A strip of acidic helix sets a two-sided problem for a binder. Asp and Glu side chains line the surface, so a partner has to bring positive charge or polar groups to meet them. Between the acids lie Leu and Val side chains, which are better covered by nonpolar groups than left facing water. The site continues into loops that carry more acids, an Arg and a Phe. A good binder has to satisfy both kinds of chemistry at once, often with neighboring residues.

The target is a bacterial acyl carrier protein, one of a family that ferries growing acyl chains between enzymes. The binder is a 64-residue minibinder that meets it mostly through its second and third helices.

Target sequence: MSAVDAPASRLTPPVSERVRKIIASVIEVEIERVTDDAYLGVDLGADVLDQVELEVEIEDEFDVRFADDEFEIKRQTRVCDVIAQVQRKLAEGR

Starting binder sequence: QTIEEILLIQVERALEIAKTMSLIEARRIMIQEFREFYKENGINAYDFEDPFLKVMKEVKKLSQ

Predicted structure:
């Protein structure tokens, strides 16, 4: 009953939307450019500083801590890859 | 000053900052300082083998 935050859960945006907004904010691109298939590097222009900042902001947003090599952003990383990493971490850490 | 020397100073700075604020905030401060440093010195921030990544991994370890 009270242990289930169902009303708050329904009002919380999906993980994918929250991740997309973080990506847009960190890289400083319009949210409409942050599509699932967009590459963070070649399509959105993410640099190495953005990679670290994304990790920090995602950890803060979702209250998680990625272990070494658990969160990986490379030149060929896509938006959907980032979302999948976050979703996997949340399912793992419940 | 070499990039390596500046990176070592940033690790030491992060240690001091983490004594008085969260490691999340320390990492945010370091990122901002490095953005300005890279910009002012014309350093290419698109090399994903950049030693900055290793330094930030070391800073993250300071919390555990």
């Amino acid at each position: 009953m009270s242990a289930v935050d169902a009303p708050a859960s329904r009002l919380t945006p999906p993980v994918s939307e929250r991740v997309r907004k973080i990506i847009a904010s960190v890289i400083e691109v319009e949210i409409e450019r942050v599509t699932d298939d967009a590459y963070l590097g070649v399509d959105l222009g993410a640099d190495v500083l953005d990679q670290v900042e994304l990790e920090v902001e995602i950890e803060d947003e979702f209250d998680v801590r990625f272990a070494d090599d658990e969160f990986e952003i490379k030149r060929q990383t896509r938006v959907c890859d980032v979302i999948a990493q976050v979703q996997r971490k949340l399912a793992e850490g419940r | 000053q070499t990039i390596e020397e500046i990176l070592l100073i940033q690790v030491e700075r992060a240690l001091e900052i983490a004594k008085t604020m969260s490691l999340i905030e320390a990492r945010r401060i370091m990122i901002q300082e490095f953005r300005e440093f890279y910009k002012e010195n014309g350093i290419n921030a698109y090399d994903f083998e950049d030693p900055f990544l290793k330094v930030m991994k070391e800073v993250k370890k300071l919390s555990q």

In the starting model, binder Arg27, Arg28, Arg35 and Lys60 form salt bridges with target acids. Binder Ile31, Phe52, Leu53 and Met56 cover target Leu49, Val48 and Val52. Each trial below modifies the running best, and a change is carried forward only if the result is predicted to be better. Structures and outcomes alike are computed, and no experiment has yet tested any of them.

## Trial 1: Arg35→Trp + Tyr38→Met + Asp50→Gly + Leu53→Phe

Together these four changes are predicted to be strongly deleterious, and the starting design remains the running best. In helix 2, Arg35 forms salt bridges with target Asp50 and Glu53 and lies along Leu49, which Tyr38 also touches. In helix 3, binder Asp50 and Leu53 both rest against target Val48. With the changes in place, the model cannot settle on a reliable complex, so no new contacts can be read. Losing the positive charge at 35 may contribute, but the group cannot show how much each change matters.

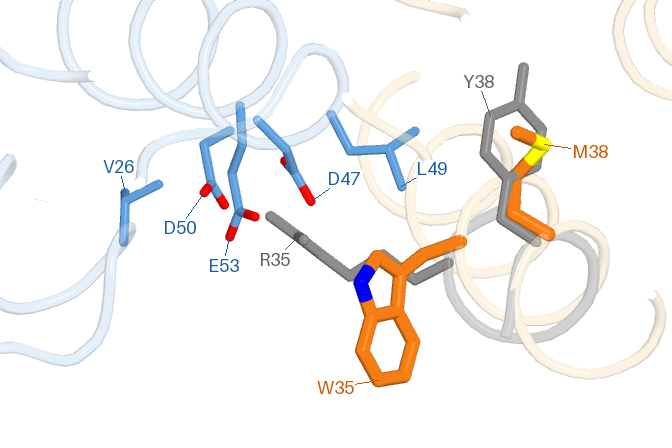
Arg35→Trp and Tyr38→Met laid onto the earlier design's pose, with old side chains in gray, new ones in orange and target residues, including Leu49, Asp50 and Glu53, in blue. Dashes in these pictures mark polar contacts in a single prediction; a bond that most other predictions lack is treated as absent in the text.

## Trial 2: Arg35→Gln

This single change is heavily disfavored by the calculation, so Arg35 stays. Gln is polar and fairly long, but it is neutral. The Arg it replaces pairs with target Asp50 and Glu53 while its chain covers Leu49. The variant gives no dependable complex. A likely reason is that Gln cannot replace the positive charge between two acids.

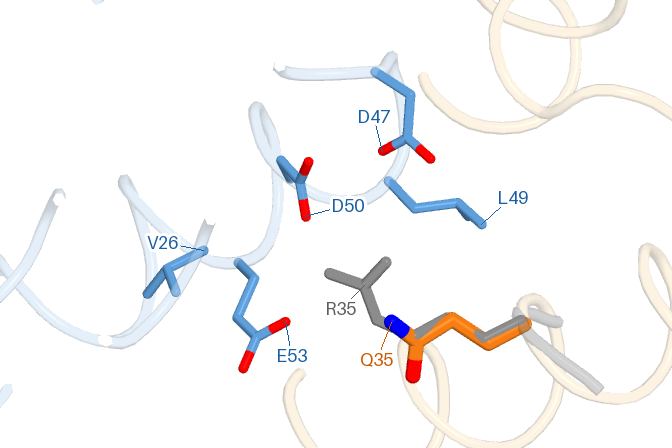
Arg35→Gln laid onto the earlier design's pose, near target Leu49, Asp50 and Glu53.

## Trial 3: Arg35→Lys + Gln64→Lys

The pair is predicted to be neutral, and neither change is carried forward. Lys35 keeps everything Arg35 had: the salt bridges to target Asp50 and Glu53, and the contact with Leu49. That fits the idea that position 35 needs a long, positively charged side chain. At the binder's C-terminal end, Gln64 has only a marginal contact with target Arg65, and Lys64 brings a like charge near it. Ile31 also gains a contact with target Val56. Because the two changes came together, small opposing effects could be hidden.

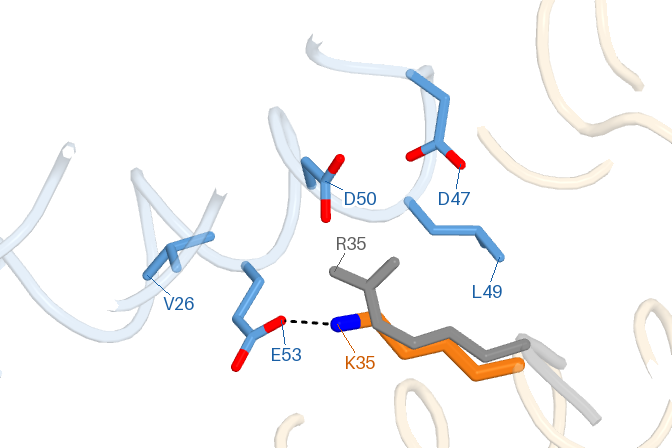
Arg35→Lys, with target Asp47, Leu49, Asp50 and Glu53 nearby.

## Trial 4: Ile31→Tyr

By the model, this variant is far less likely to bind, and Ile31 is kept. The residue sits in the middle of helix 2, against target Val52 and Glu53. Tyr is larger and carries a polar hydroxyl, and with it the predicted complex is no longer trustworthy. The extra bulk may not fit where the compact Ile did, though without a reliable model this remains an inference.

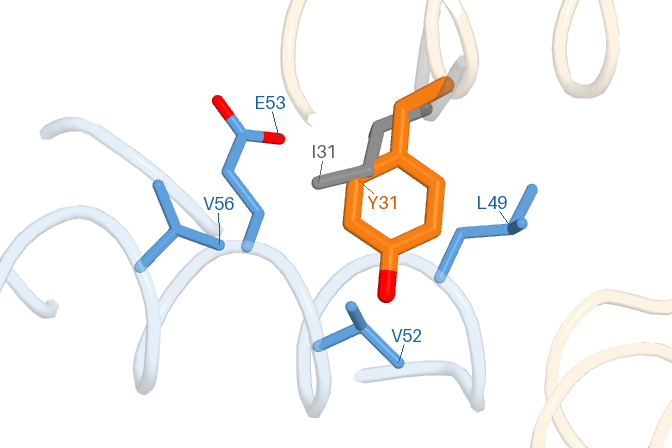
Ile31→Tyr laid onto the earlier design's pose, near target Leu49, Val52, Glu53 and Val56.

## Trial 5: Phe48→His

The calculation finds this change neutral, so the running best is unchanged. Phe48, near the start of helix 3, lies against target Gln51 and Lys74. His48 makes no lasting contact with the target. That the contacts can vanish at no predicted cost suggests they contribute little.

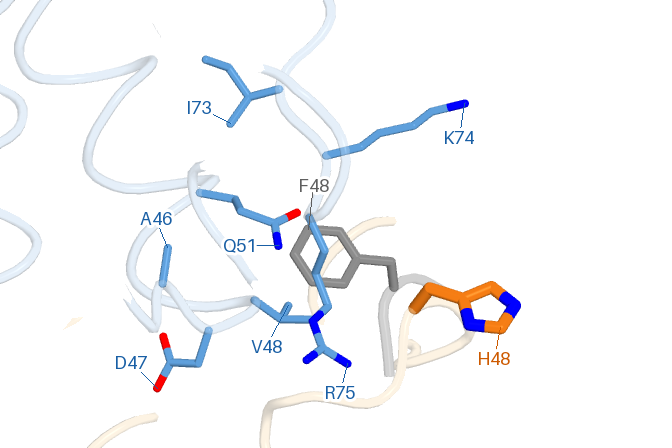
Phe48→His, with target Asp47, Val48, Gln51 and Lys74 among the residues drawn.

## Trial 6: Leu53→Arg

Here too the prediction is neutral, and Leu53 is retained. Leu53, in helix 3, covers part of target Val48. Arg53 still does so, perhaps because the carbon-rich part of its long chain can take over from Leu. Elsewhere, Phe48 loses its contact with target Gln51, again without a clear penalty. The added positive charge forms no recorded salt bridge, so it earns no visible advantage.

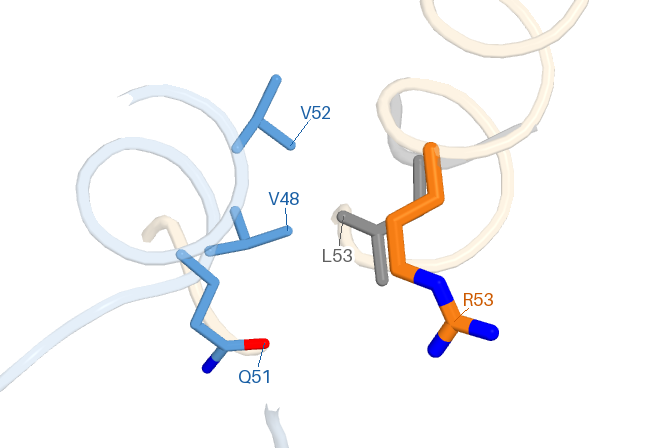
Leu53→Arg, near target Val48, Gln51 and Val52.

## Trial 7: Lys60→Tyr

A large predicted loss follows from this one change, and Lys60 stays. Late in helix 3, Lys60 does several jobs: it forms salt bridges with target Glu55 and Glu59, its side chain hydrogen-bonds to the backbone of Phe66, and it rests against that same residue. Tyr could offer an aromatic surface and a hydroxyl, but no positive charge. The model finds no dependable complex, and the missing charge opposite two acids is a reasonable explanation.

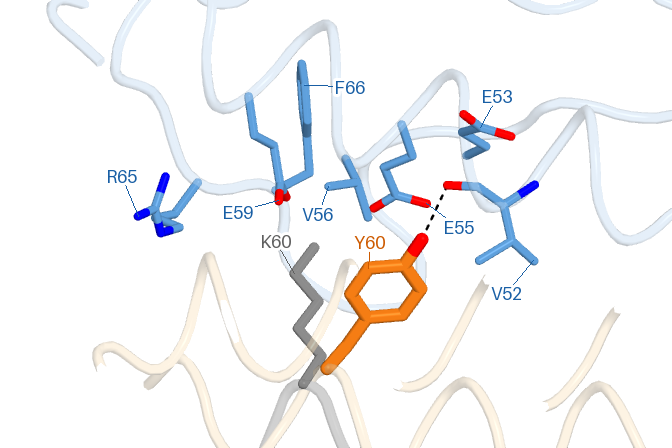
Lys60→Tyr, with target Glu55, Glu59, Arg65 and Phe66 among the residues drawn.

## Trial 8: Ile24→Ala + Arg28→Asn + Phe48→Trp + Lys60→Ala

As a group, these changes are predicted to be severely deleterious, and none is kept. Ile24, early in helix 2, touches target Asp60. Arg28, one turn further along, pairs with target Glu57 and Asp60. Phe48 reaches target Gln51 and Lys74, while Lys60 pairs with Glu55 and Glu59. The variant yields no reliable interface. Two of the changes remove positive charges that face acids, which may account for much of the loss, but this trial cannot separate them from the other two.

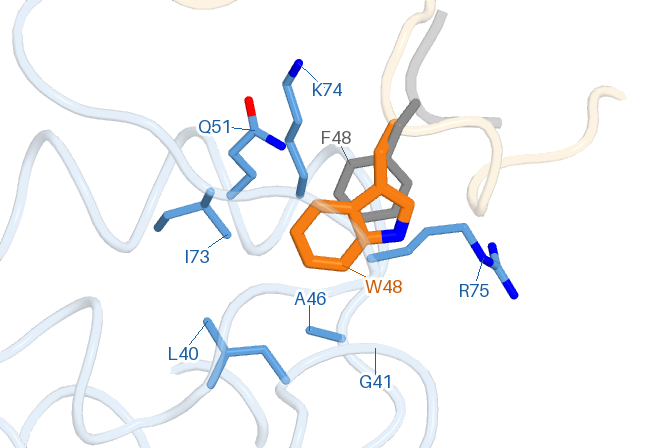
Phe48→Trp, with target Ala46, Gln51, Ile73 and Lys74 among the residues drawn.

## Trial 9: Ile31→His

Replacing Ile31 with His is strongly disfavored by the calculation, and the running best stands. Ile31 offers a purely nonpolar surface to target Val52 and to the chain of Glu53. His is a polar ring, and the complex again cannot be modelled with confidence. Together with Ile31→Tyr, this suggests that the site suits a compact nonpolar side chain better than a ring with polar groups.

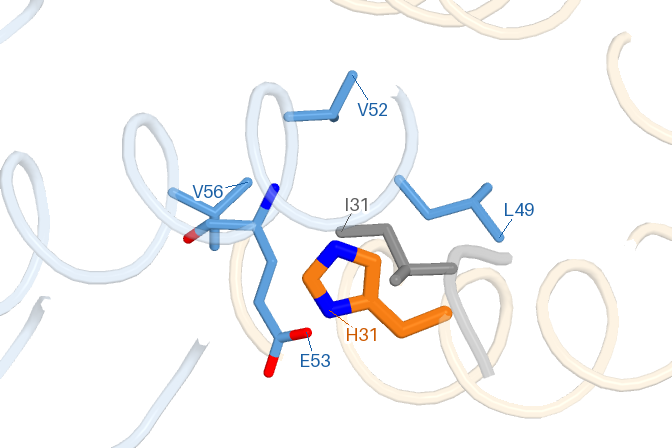
Ile31→His laid onto the earlier design's pose, near target Leu49, Val52, Glu53 and Val56.

## Trial 10: Arg35→His + Phe52→Tyr

The combination is far less likely to bind, by the model, and both original residues remain. Arg35 pairs with target Asp50 and Glu53. Phe52, in helix 3, covers target Leu49 and Val52. His is shorter than Arg and often uncharged, while Tyr adds a hydroxyl to a nonpolar contact. No trustworthy complex results. The weaker positive charge at 35 is a plausible cause, but the effect of Phe52→Tyr is not isolated.

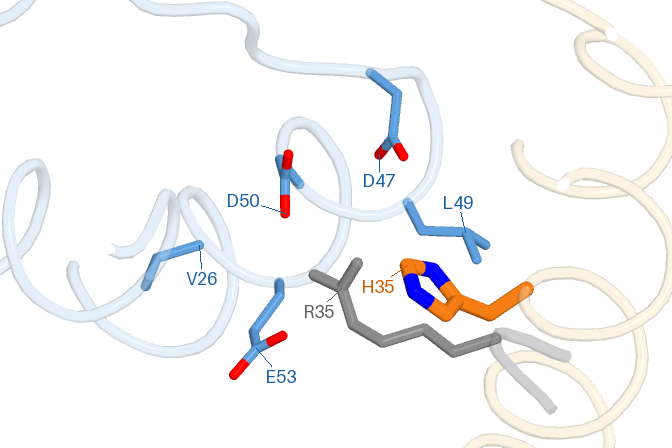
Arg35→His, with target Asp47, Leu49, Asp50 and Glu53 nearby.

## Trial 11: Arg27→Lys

This conservative change is a plain predicted loss, so Arg27 is kept. Lys27 preserves both direct contacts: the salt bridge to target Glu59 and the packing against Val56. The differences appear elsewhere. Lys60 loses its salt bridge to Glu59 but gains a side-chain hydrogen bond to the backbone of Ala67, and Ser63 loses its hydrogen bond to target Arg65. These shifts do not clearly explain the result. They do show that keeping a residue's listed contacts is no guarantee of keeping its predicted value.

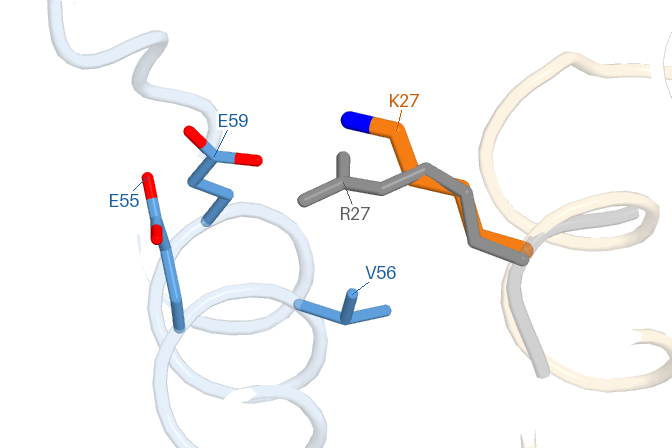
Arg27→Lys, near target Glu55, Val56 and Glu59.

## Trial 12: Arg35→Trp + Met56→Leu + Lys60→Arg + Gln64→Tyr

These four changes bring a very large predicted loss, and none is carried forward. Arg35 and Lys60 pair with target acids, Met56 in helix 3 sits against target Val52, and Gln64 lies at the edge near Arg65. The model offers no dependable complex. Lys60→Arg preserves charge and Met56→Leu preserves nonpolar character, so the loss of charge at 35 is the likelier suspect, but the trial does not prove it.

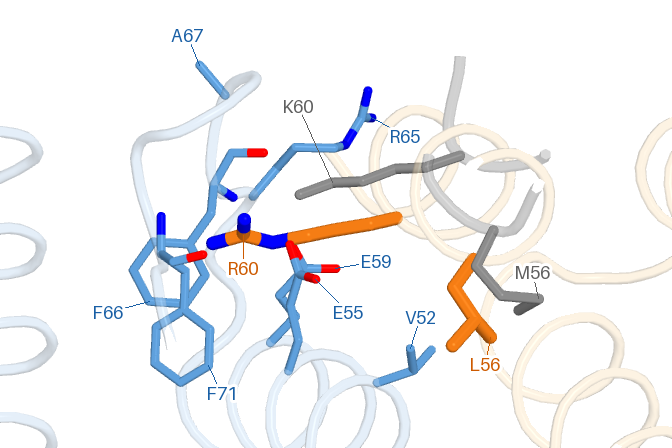
Lys60→Arg and Met56→Leu laid onto the earlier design's pose, near target Val52, Glu55, Glu59 and Phe66.

## Trial 13: Ile24→Asn

This change is predicted to be beneficial, and Asn24 enters the running best. Ile24 could only rest against target Asp60. Asn24 touches both Asp60 and Val56, and it hydrogen-bonds to Glu59 and Asp60. A polar side chain plausibly suits this acidic edge better than a greasy one. Nearby, Arg27 gains a salt bridge to Glu55, and Arg28 gains contact with Val56. Lys60 loses its salt bridge to Glu59, and Ser63 its bond to Arg65. The same two losses accompanied Arg27→Lys, so they do not by themselves decide an outcome.

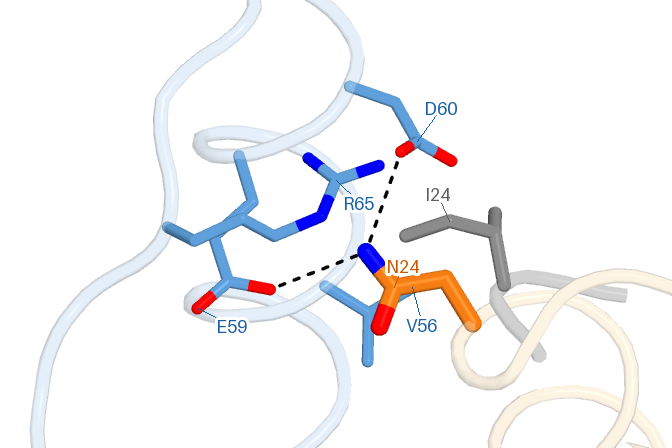
Ile24→Asn, near target Val56, Glu59, Asp60 and Arg65.

## Trial 14: Ala45→Val

The model predicts a plain loss, and Ala45 remains. At the start of helix 3, Ala45 touches target Asp47, and its backbone hydrogen-bonds with the backbone of Val48. Val45 keeps the first contact and adds one with Leu49, but the backbone hydrogen bond disappears. The bulkier side chain may prevent the close approach that this bond needs, and the extra nonpolar contact does not make up for it in the prediction.

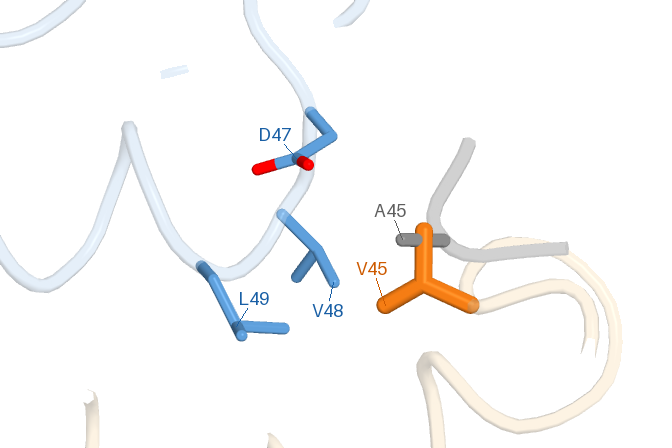
Ala45→Val, near target Asp47, Val48 and Leu49.

## Trial 15: Asn24→Glu + Ile31→His + Asp47→Trp + Leu53→Trp

This set is predicted to be strongly deleterious, and the running best is unchanged. Asn24 hydrogen-bonds to target Glu59 and Asp60, and Ile31 covers Val52. Binder Asp47, in helix 3, only grazes target Val48, which Leu53 covers more fully. No reliable complex emerges. Ile31→His was already heavily disfavored alone, so it may be enough to explain the loss. Glu24 would also place negative charge beside acids, but its own effect remains unknown.

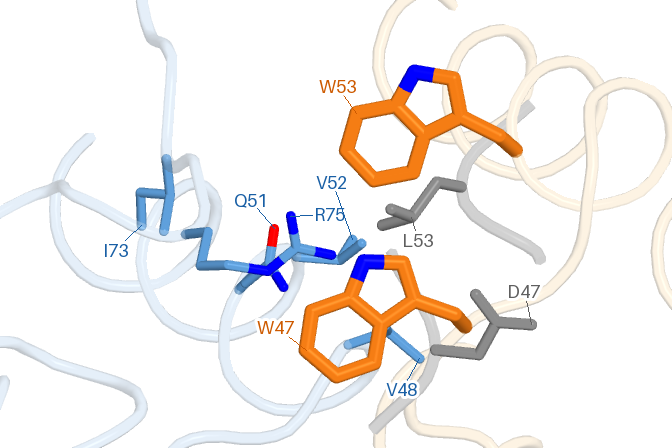
Asp47→Trp and Leu53→Trp laid onto the earlier design's pose, with target Val48, Gln51 and Val52 among the residues drawn.

## Trial 16: Tyr38→Phe + Tyr46→Glu + Glu49→Ala + Val59→Ile

Together these changes are favored by the calculation, and all four are carried forward. In helix 2, Phe38 rests firmly against target Leu49, where Tyr38 had only a slight contact. In helix 3, Ala49 now touches target Val48, which Glu49 did not reach. Glu46 is a mixed case: it lies near target Asp47, a like charge, yet its side chain hydrogen-bonds to the backbone of Val48. Position 59 has no steady target contact before or after, and Ala45 loses its contact with Asp47. Better nonpolar cover may help, but credit cannot be divided among the four.

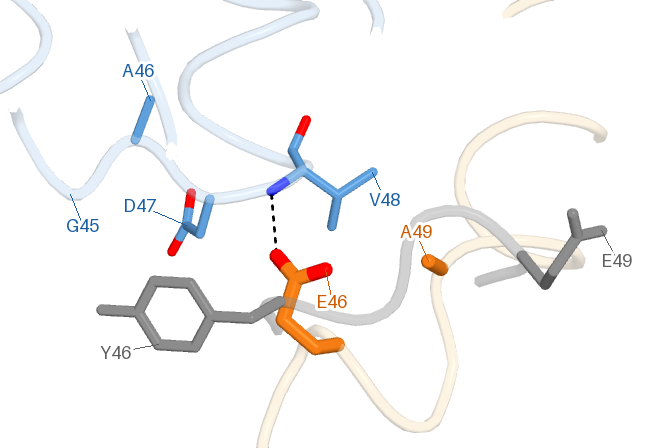
Tyr46→Glu and Glu49→Ala, near target Ala46, Asp47 and Val48.

## Trial 17: Phe48→Tyr

The prediction is neutral, and Phe48 stays in the running best. By this stage Phe48 has no lasting contact with the target, and neither does Tyr48. An added hydroxyl with nothing to meet would be expected to change little. The result agrees with Phe48→His: this position appears tolerant.

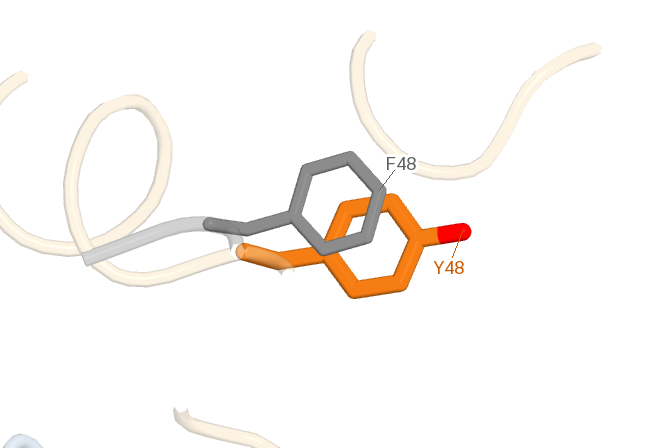
Phe48→Tyr, with no target residue close enough to be drawn.

## Trial 18: Glu58→Leu

This variant is more likely to bind, by the model, and Leu58 is carried forward. Yet position 58, in helix 3, makes no steady contact with the target either before or after. The interface therefore does not explain the gain. An effect within the binder itself is possible, but the contacts cannot confirm it.

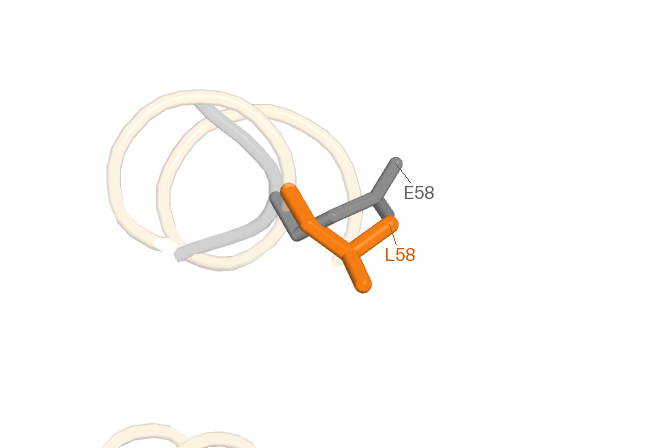
Glu58→Leu, with no target residue close enough to be drawn.

## Trial 19: Ile9→Glu + Pro51→Ala

The pair is a predicted gain, and both changes join the running best. Ile9 lies in helix 1 and Pro51 in helix 3, and neither position touches the target before or after. The one recorded difference at the interface is a loss, Lys60's salt bridge to target Glu59. The contacts therefore leave the improvement unexplained, and the two changes cannot be ranked against each other.

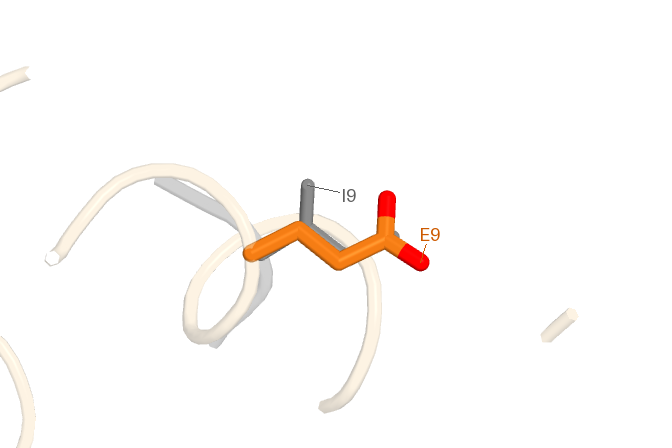
Ile9→Glu, with no target residue close enough to be drawn.

## The overall best

The design that emerges from the last trial is the overall best, with a large predicted gain over the start. It carries Ile9→Glu, Ile24→Asn, Tyr38→Phe, Tyr46→Glu, Glu49→Ala, Pro51→Ala, Glu58→Leu and Val59→Ile.

Final binder sequence: QTIEEILLEQVERALEIAKTMSLNEARRIMIQEFREFFKENGINAEDFADAFLKVMKLIKKLSQ

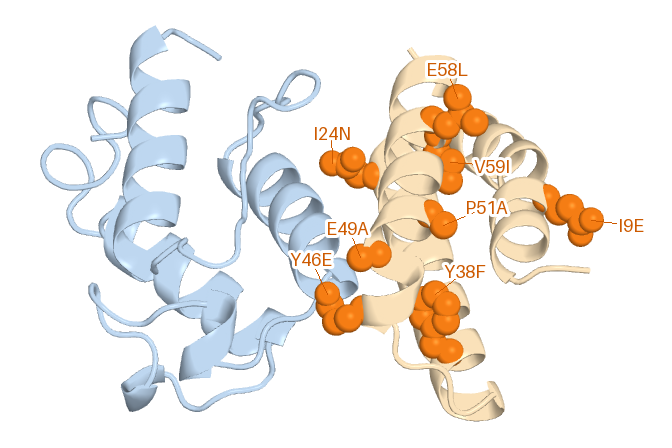
The whole final complex, with the target in pale blue, the binder in pale orange and the side chains that differ from the start as orange spheres.

## What this target wants from a binder

The predictions favor positive charge where the target's acids cluster. Position 35 is the clearest case: Lys is tolerated alongside another change, while neutral Gln alone is strongly disfavored. Position 60 also appears to need its Lys, since Tyr fails there alone; Arg was tried only within a failing group. At 27, Arg is preferred even to Lys. Arg28 pairs with Glu57 and Asp60 in the final model, but its importance was never isolated.

Between those charges, the predictions favor nonpolar cover. Position 31 wants Ile rather than Tyr or His. Phe38, Ala49, Phe52 and Met56 cover target Leu49, Val48 and Val52 in the final model, though none was tested alone. Leu53 touches Val48 but can become Arg without a clear change.

At the acidic edge, Asn24 is favored over Ile for its hydrogen bonds. At 45, small Ala is preferred to Val, which loses a backbone hydrogen bond. Position 48 tolerates His or Tyr, so it is a poor place to seek large gains.

What to avoid, then, is removing positive charge opposite the acids, putting polar rings at 31, or adding bulk at 45. The gains at 58 and at the paired positions 9 and 51 add a caution: changes away from the interface can matter in the predictions even when contacts offer no reason.